Designing a minibinder against a pyridoxamine 5'-phosphate oxidase N-terminal domain-containing protein

The target is a pyridoxamine 5'-phosphate oxidase N-terminal domain-containing protein, and the binder is a helical chain of 85 residues.

Target sequence: MATWREFEDEAPELAAEVKRRFQLHESHVLATLRRDGAPRVSGSEVAFHDPDLVFGSMPDARKADDLRRDGRCAIHAHPADGDAKVAGVARELTDPAARAAAGAEPAGEDYAFRLDLTDAVLTTVDQERQLLIVQLWQPGRGVRITERH

Starting binder: SLKDYAIKKLQRLLERFKGNKKIVDTLKEGIEKSRKVPDVALPAIASEMIARIKALMAAGEGDPNQLEQAYDALKSLRSKLLFPD

Computed backbone of the complex, before any changes:
Amino acid sequence: MATWREFEDEAPELAAEVKRRFQLHESHVLATLRRDGAPRVSGSEVAFHDPDLVFGSMPDARKADDLRRDGRCAIHAHPADGDAKVAGVARELTDPAARAAAGAEPAGEDYAFRLDLTDAVLTTVDQERQLLIVQLWQPGRGVRITERH
Amino acid sequence: SLKDYAIKKLQRLLERFKGNKKIVDTLKEGIEKSRKVPDVALPAIASEMIARIKALMAAGEGDPNQLEQAYDALKSLRSKLLFPD
């Protein structure tokens, strides 16, 4: 697993384009796991507080209960702008200094999480060749490019 | 309630930024508007405050570090008001 900075270091061009797509719109889709393993989707925003991609929730939010039980999650950038997404494990920030570094209230009631990344995916269209270009990054494995018709 | 949460957060921001008159004026107006609207309208009020802080940043009015911190805090609040579950 990797921090956002480790992603940037290993795949600087891909990380920059994924980040750019997350910054085009403010609202994104967060996928979490219910207690029975069923999927949940929620709206979420993200913030980039080096070295981390961070996000949060109100107290008692269902998505926060999901993540505190099982941190596995994925975040899709606003769907209207194509297909950029990250996946990994949410790690709750409980230390006041760590919360402050992530832009949260040090001792506030909101939940704060950083994403410990397992993969990132960018799908683009090569208009000239009429292909989908799928770029997959995994920590320590670099970027794998797949072309689809 | 979602309104009580929003006003509580805005009042904390008011205390945090009490030395910056333009930020304080923005937050005070946002608090007063928030008291008068149904919960569903709270994200729109947060958006108005965000737009005013962004305009201050573009105009170079005040401490850029405080303006950026206020901007980030208000965006975080709006996110929670939009997606409370």
């Amino acid at each position: 697993m990797a921090t956002w900075r480790e992603f940037e270091d290993e795949a600087p061009e891909l990380a920059a384009e994924v980040k750019r797509r997350f910054q085009l719109h403010e609202s994104h889709v967060l996928a979490t796991l219910r207690r029975d393993g069923a999927p949940r989707v929620s709206g979420s925003e993200v913030a980039f507080h080096d070295p981390d991609l961070v996000f949060g929730s109100m107290p008692d939010a269902r998505k926060a209960d999901d993540l505190r039980r099982d941190g596995r999650c994925a975040i899709h950038a606003h769907p209207a702008d194509g297909d950029a997404k990250v996946a990994g494990v949410a790690r709750e920030l409980t230390d006041p200094a760590a919360r402050a570094a992530a832009g949260a209230e040090p001792a506030g009631e909101d939940y704060a999480f950083r994403l410990d990344l397992t993969d990132a995916v960018l799908t683009t269209v090569d208009q000239e060749r009429q292909l989908l270009i799928v770029q997959l990054w995994q920590p320590g494995r670099g970027v794998r490019i797949t072309e689809r018709h | 309630s979602l309104k009580d949460y929003a006003i509580k957060k805005l009042q904390r921001l008011l205390e945090r930024f009490k030395g910056n008159k333009k930020i304080v004026d923005t937050l005070k107006e946002g608090i007063e508007k928030s008291r008068k609207v149904p919960d569903v309208a709270l994200p729109a009020i947060a958006s108005e405050m965000i737009a005013r802080i962004k305009a201050l940043m573009a105009a170079g009015e005040g401490d850029p570090n405080q303006l950026e911190q206020a901007y980030d805090a208000l965006k975080s609040l709006r996110s929670k008001l939009l997606f409370p579950d």

The site combines short strands with loops rich in acidic residues. The binder's first helix faces target M58, E105, E109 and D110. Its fourth helix reaches target E26, E45, S57, M58 and D110, and its tail lies against target S27, G43, S44, R62 and K63. All structures and binding effects here are computed predictions, not measurements. Substitutions always refer to the binder, and each design is made from, and compared with, the best design so far.

1. K9R with F83M scores below the starting design. In the first helix, arginine keeps the salt bridges to target E105 and D110 but loses the one to E109. In the tail, methionine covers target S27, G43 and S44 much as phenylalanine does, while binder D85 loses its backbone hydrogen bond to target R62. Either substitution could be responsible.

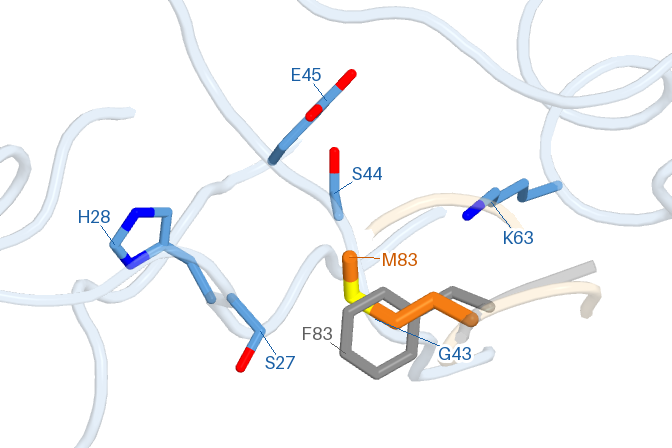
F83M near target S27, G43, S44 and K63, with the old side chain gray, the new one orange and target residues blue. Each close-up shows one of several predicted models, with close polar atoms joined by dashes; the discussion ignores those that don't recur across predictions.

2. F83H alone leaves predicted binding about the same. Histidine adds a hydrogen bond to target S27 but stops packing on S44, and the salt bridge from binder K80 to target D110 disappears. Gains and losses may cancel, and the starting design stays.

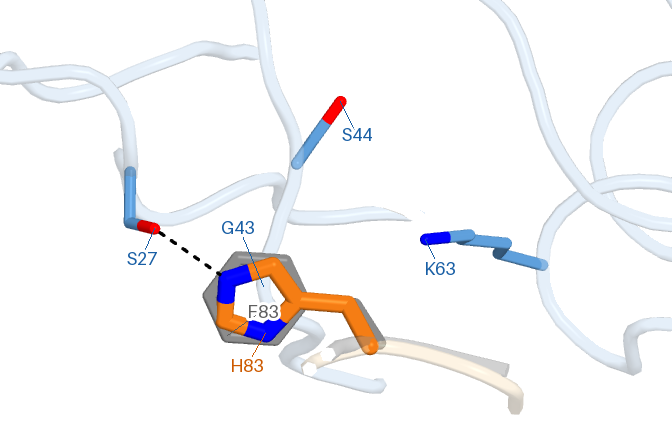
F83H beside target S27, G43, S44 and K63.

3. K8R is predicted to improve binding. The lysine in the first helix only grazes target E109, whereas arginine forms a salt bridge with it, plausibly through its longer reach and broad guanidinium group. Its neighbours also pack more against target E105 and E109, although binder K9 and K80 each give up a salt bridge. R8 is carried forward.

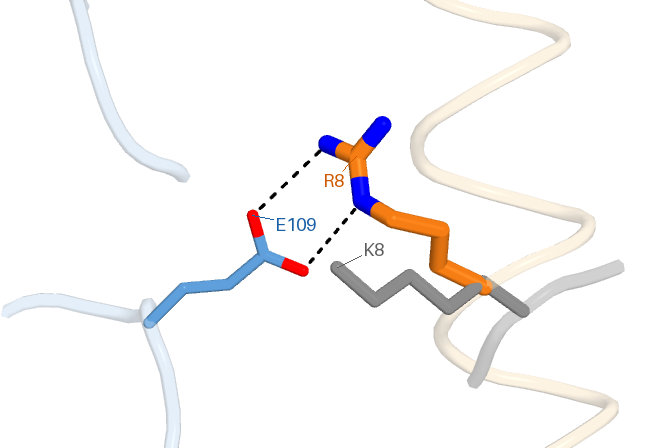
K8R and target E109.

4. D72Y with F83H is expected to give a weaker binder. Neither residue at position 72, in the fourth helix, holds a steady contact with the target. H83 again hydrogen-bonds to target S27, but binder K9 and R12 stop packing on target E105, and binder K75 on target E26.

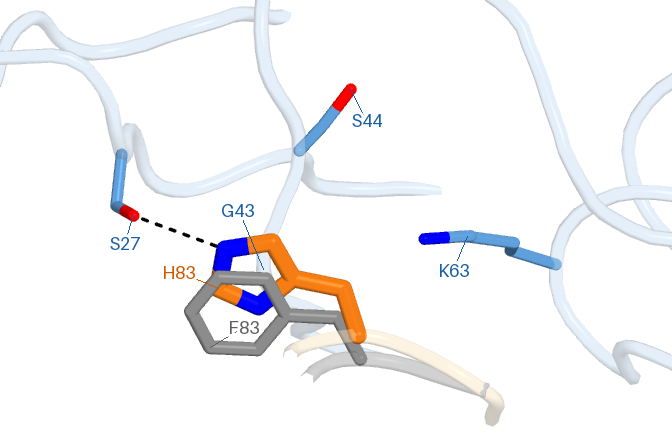
F83H with target S27, G43, S44 and K63.

5. F83H by itself, now alongside R8, scores below the best design so far. The hydrogen bond to target S27 forms, but binder D85 loses its backbone hydrogen bonds to target R62 and K63. A looser tail may explain why a substitution that is neutral in design 2 carries a cost here.

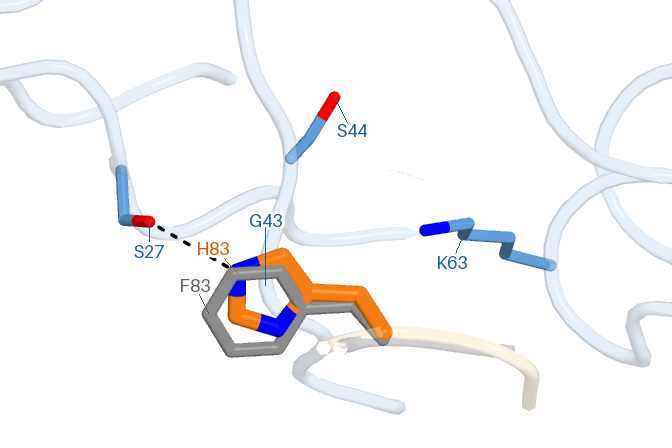
F83H against target S27, G43, S44 and K63.

6. L2Q with S79N makes no real difference to predicted binding. Glutamine rests on target M58 as leucine does. Asparagine, in the fourth helix, adds hydrogen bonds to target S27 and the backbone of E26 and E45. These bring no net gain, perhaps because they only replace bonds to water, and neither substitution is kept.

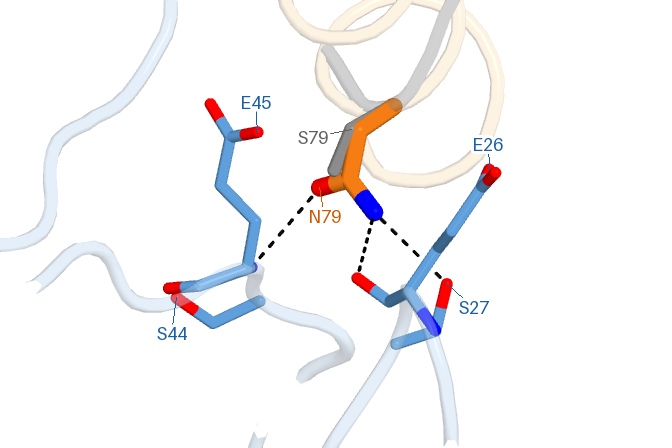
S79N among target E26, S27, S44 and E45.

7. R8K with D85W is predicted to bind far more weakly. Returning to lysine removes the salt bridge from position 8 to target E109. The terminal tryptophan only brushes target A61, R62 and K63, and the backbone hydrogen bonds made by aspartate are gone. Design 3 suggests that the reversion costs something, and the detached tail probably adds to it.

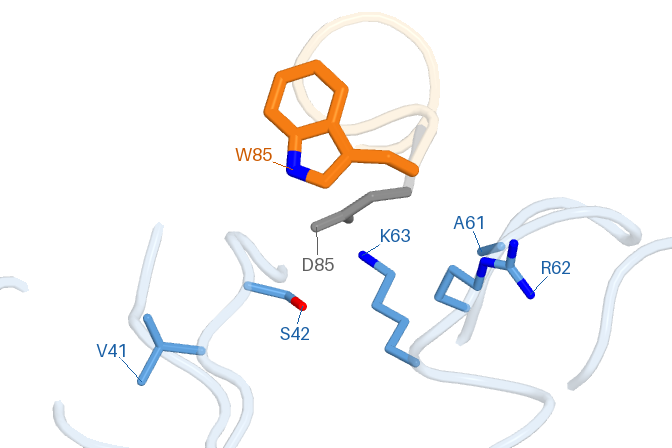
D85W near target A61, R62 and K63.

8. D72Y alone is predicted to diminish binding. Like the aspartate, the tyrosine finds no steady partner, while binder K9 and R12 lose their packing on target E105. The local contacts do not explain this result.

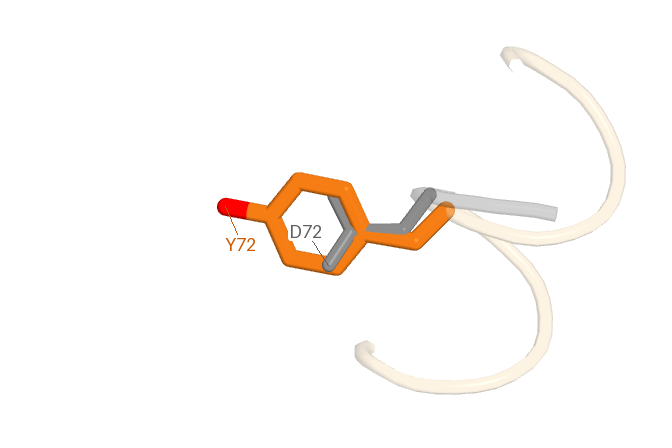
D72Y, with no target residue close enough to be drawn.

9. S79K with K80Q scores far below the best design so far, and the binder cannot be placed with confidence. Before the change, S79 packs on target E45, while K80 pairs with E45 and lies across target S57, M58 and D110. Lysine may be too large at 79, or glutamine may fill the space at 80 poorly.

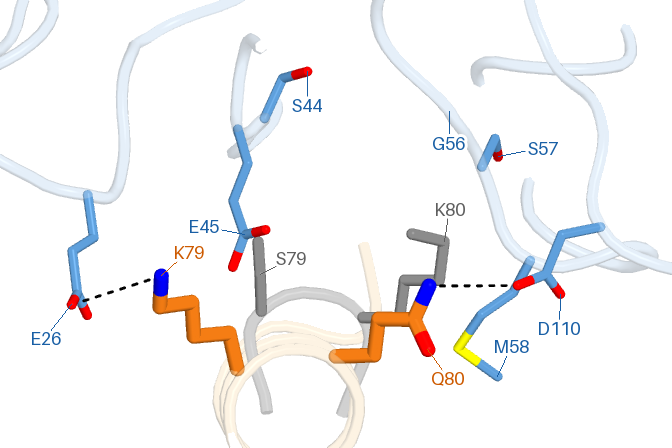
S79K and K80Q with target E26, E45, S57, M58 and D110.

10. Y5F, F83T and D85I together are predicted to impair binding severely, leaving no reliable model of the complex. Y5 normally packs on target M58, P59, E109 and D110 and hydrogen-bonds to D110, which the phenylalanine side chain cannot do. The tail residues that meet target S27, G43, R62 and K63 change too, so the cause cannot be singled out.

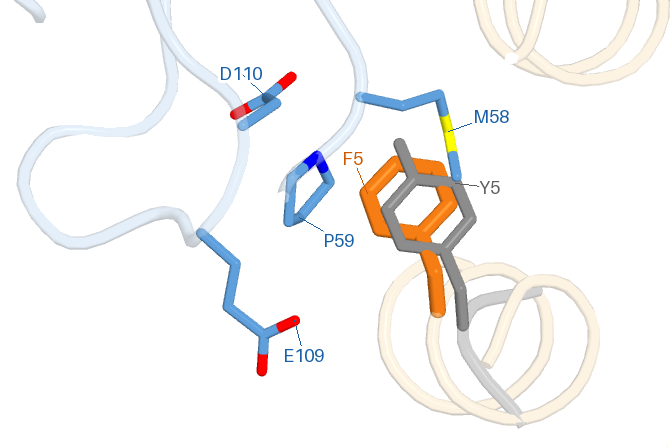
Y5F beside target M58, P59, E109 and D110.

11. With Y5Q, R12K and R78Q, the design is expected to be a much weaker binder, and its position is again uncertain. It gives up the tyrosine ring, the arginine that bridges target E105 and E109, and the charge that pairs with target E26. Each loss could matter on such an acidic surface.

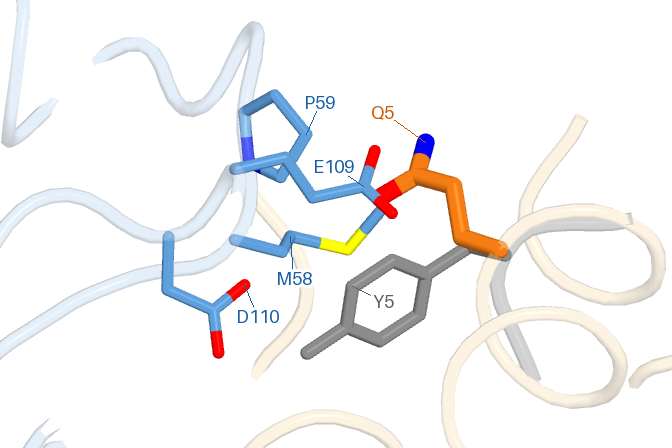
Y5Q, laid onto the earlier design's pose, with target M58, P59, E109 and D110.

12. F83A is predicted to bind more weakly. Alanine keeps the backbone hydrogen bond to target K63 and still touches G43, but no longer packs on S27. A methyl group seems too small to cover this patch.

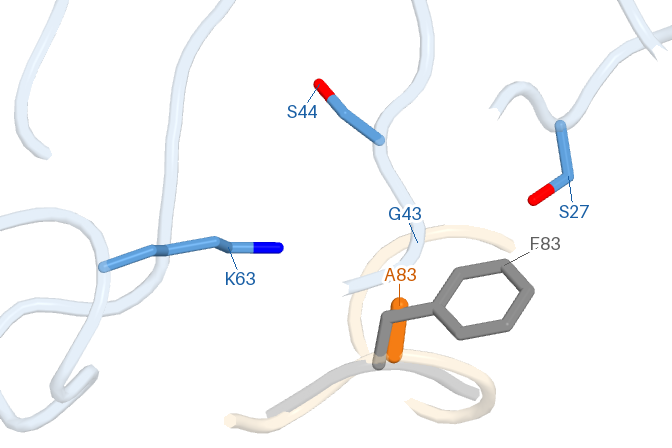
F83A near target S27, G43, S44 and K63.

13. L13V, K80F and F83H together are predicted to boost binding greatly. F80 trades the lysine's salt bridge to target E45 for packing that spans target G56, S57, M58 and D110, and binder R78 picks up E45. H83 hydrogen-bonds to target S27. V13 only skims target E105, but nearby binder R12 and R16 now rest on target G108 and P106. Since F83H never helps alone, a flat ring lying on the G56–M58 stretch is an attractive explanation, though K80F is not tested separately. All three are carried forward.

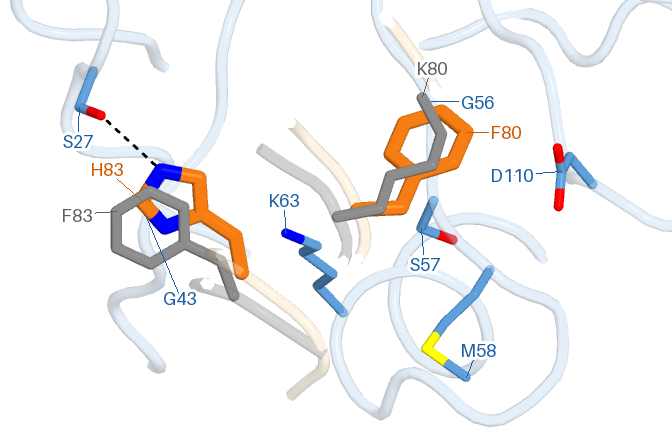
K80F and F83H with target S27, G43, G56, S57, M58, K63 and D110.

14. Y5L with K9R scores far below the new best design so far, with no trustworthy placement of the binder. Leucine lacks the ring that packs on target M58 and P59 and the hydroxyl for D110, while arginine replaces a lysine that bridges target E105 and D110. Every design lacking Y5 fares very badly, although each carries other substitutions.

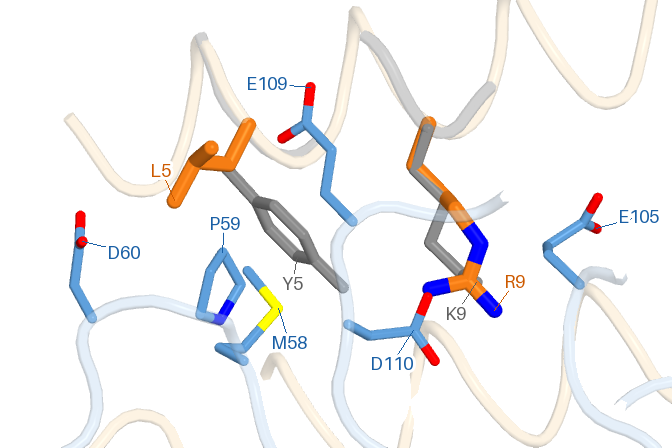
Y5L and K9R facing target M58, P59, E105, E109 and D110.

15. V13M with F80L is predicted to impair binding sharply. Methionine, like valine, hardly reaches target E105. Leucine keeps target G56, S57 and D110 but loses M58, and binder Y5 lets go of target D110. This fits the idea that position 80 benefits from an aromatic ring, although V13M may share in the loss.

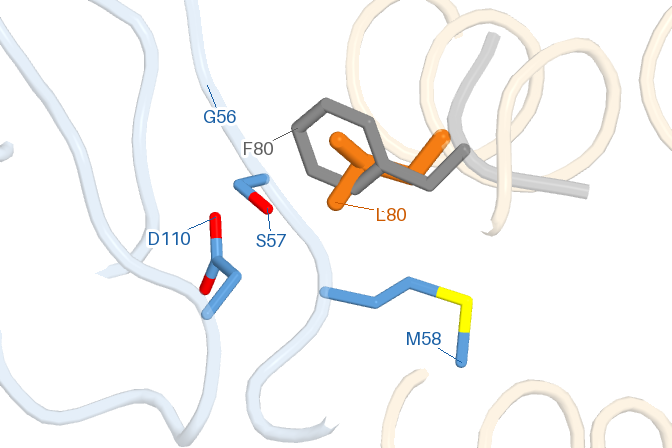
F80L over target G56, S57, M58 and D110.

16. D72Y with L82I is predicted to bind more tightly. This time the aspartate already grazes target H49 and G103, and the larger tyrosine packs on both. Isoleucine, at the end of the fourth helix, drops the leucine's faint contact with target E45. The substitutions from design 13 may have brought position 72 within reach, which would explain the contrast with designs 4 and 8, but L82I could also contribute. Both are kept.

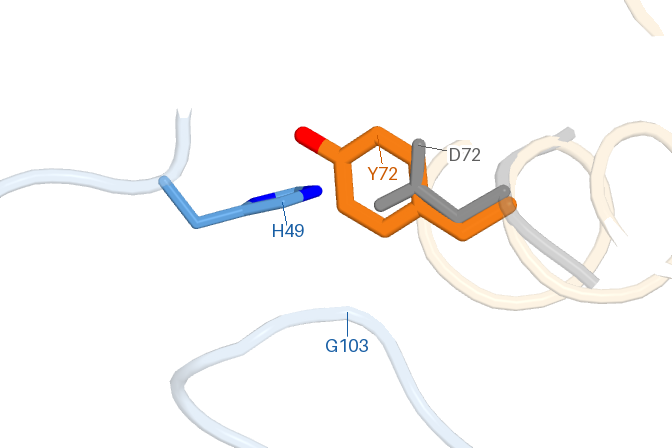
D72Y with target H49 and G103.

Design 16 is the best overall. It carries K8R, L13V, D72Y, K80F, L82I and F83H, scores far above the start, and has a confidently predicted interface.

Final binder: SLKDYAIRKLQRVLERFKGNKKIVDTLKEGIEKSRKVPDVALPAIASEMIARIKALMAAGEGDPNQLEQAYYALKSLRSFLIHPD

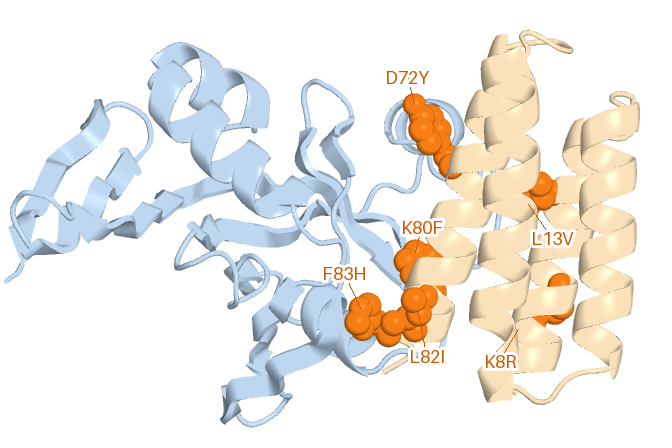
The final complex, with the target pale blue, the binder pale orange and side chains that differ from the start as orange spheres.

The predictions favor aromatic packing surrounded by positive charge. At the centre, they favor tyrosine at binder position 5, against target M58, P59 and D110, and phenylalanine at 80, over target G56 to M58. Binder R8, K9 and R12 meet the target's acidic E105–D110 loop, with arginine at 8 the only gain traced to a single substitution, while binder K75 and R78 meet target E26 and E45. In the tail, the preferred designs have a ring at 83 and keep D85, whose backbone bonds to target K63. H83 and Y72 appear useful only in combination with other changes. The predictions argue against replacing Y5, putting leucine at 80 or alanine at 83, and placing bulky hydrophobic residues at 85, though most of these warnings come from combined substitutions. An extra hydrogen bond does not by itself ensure tighter predicted binding.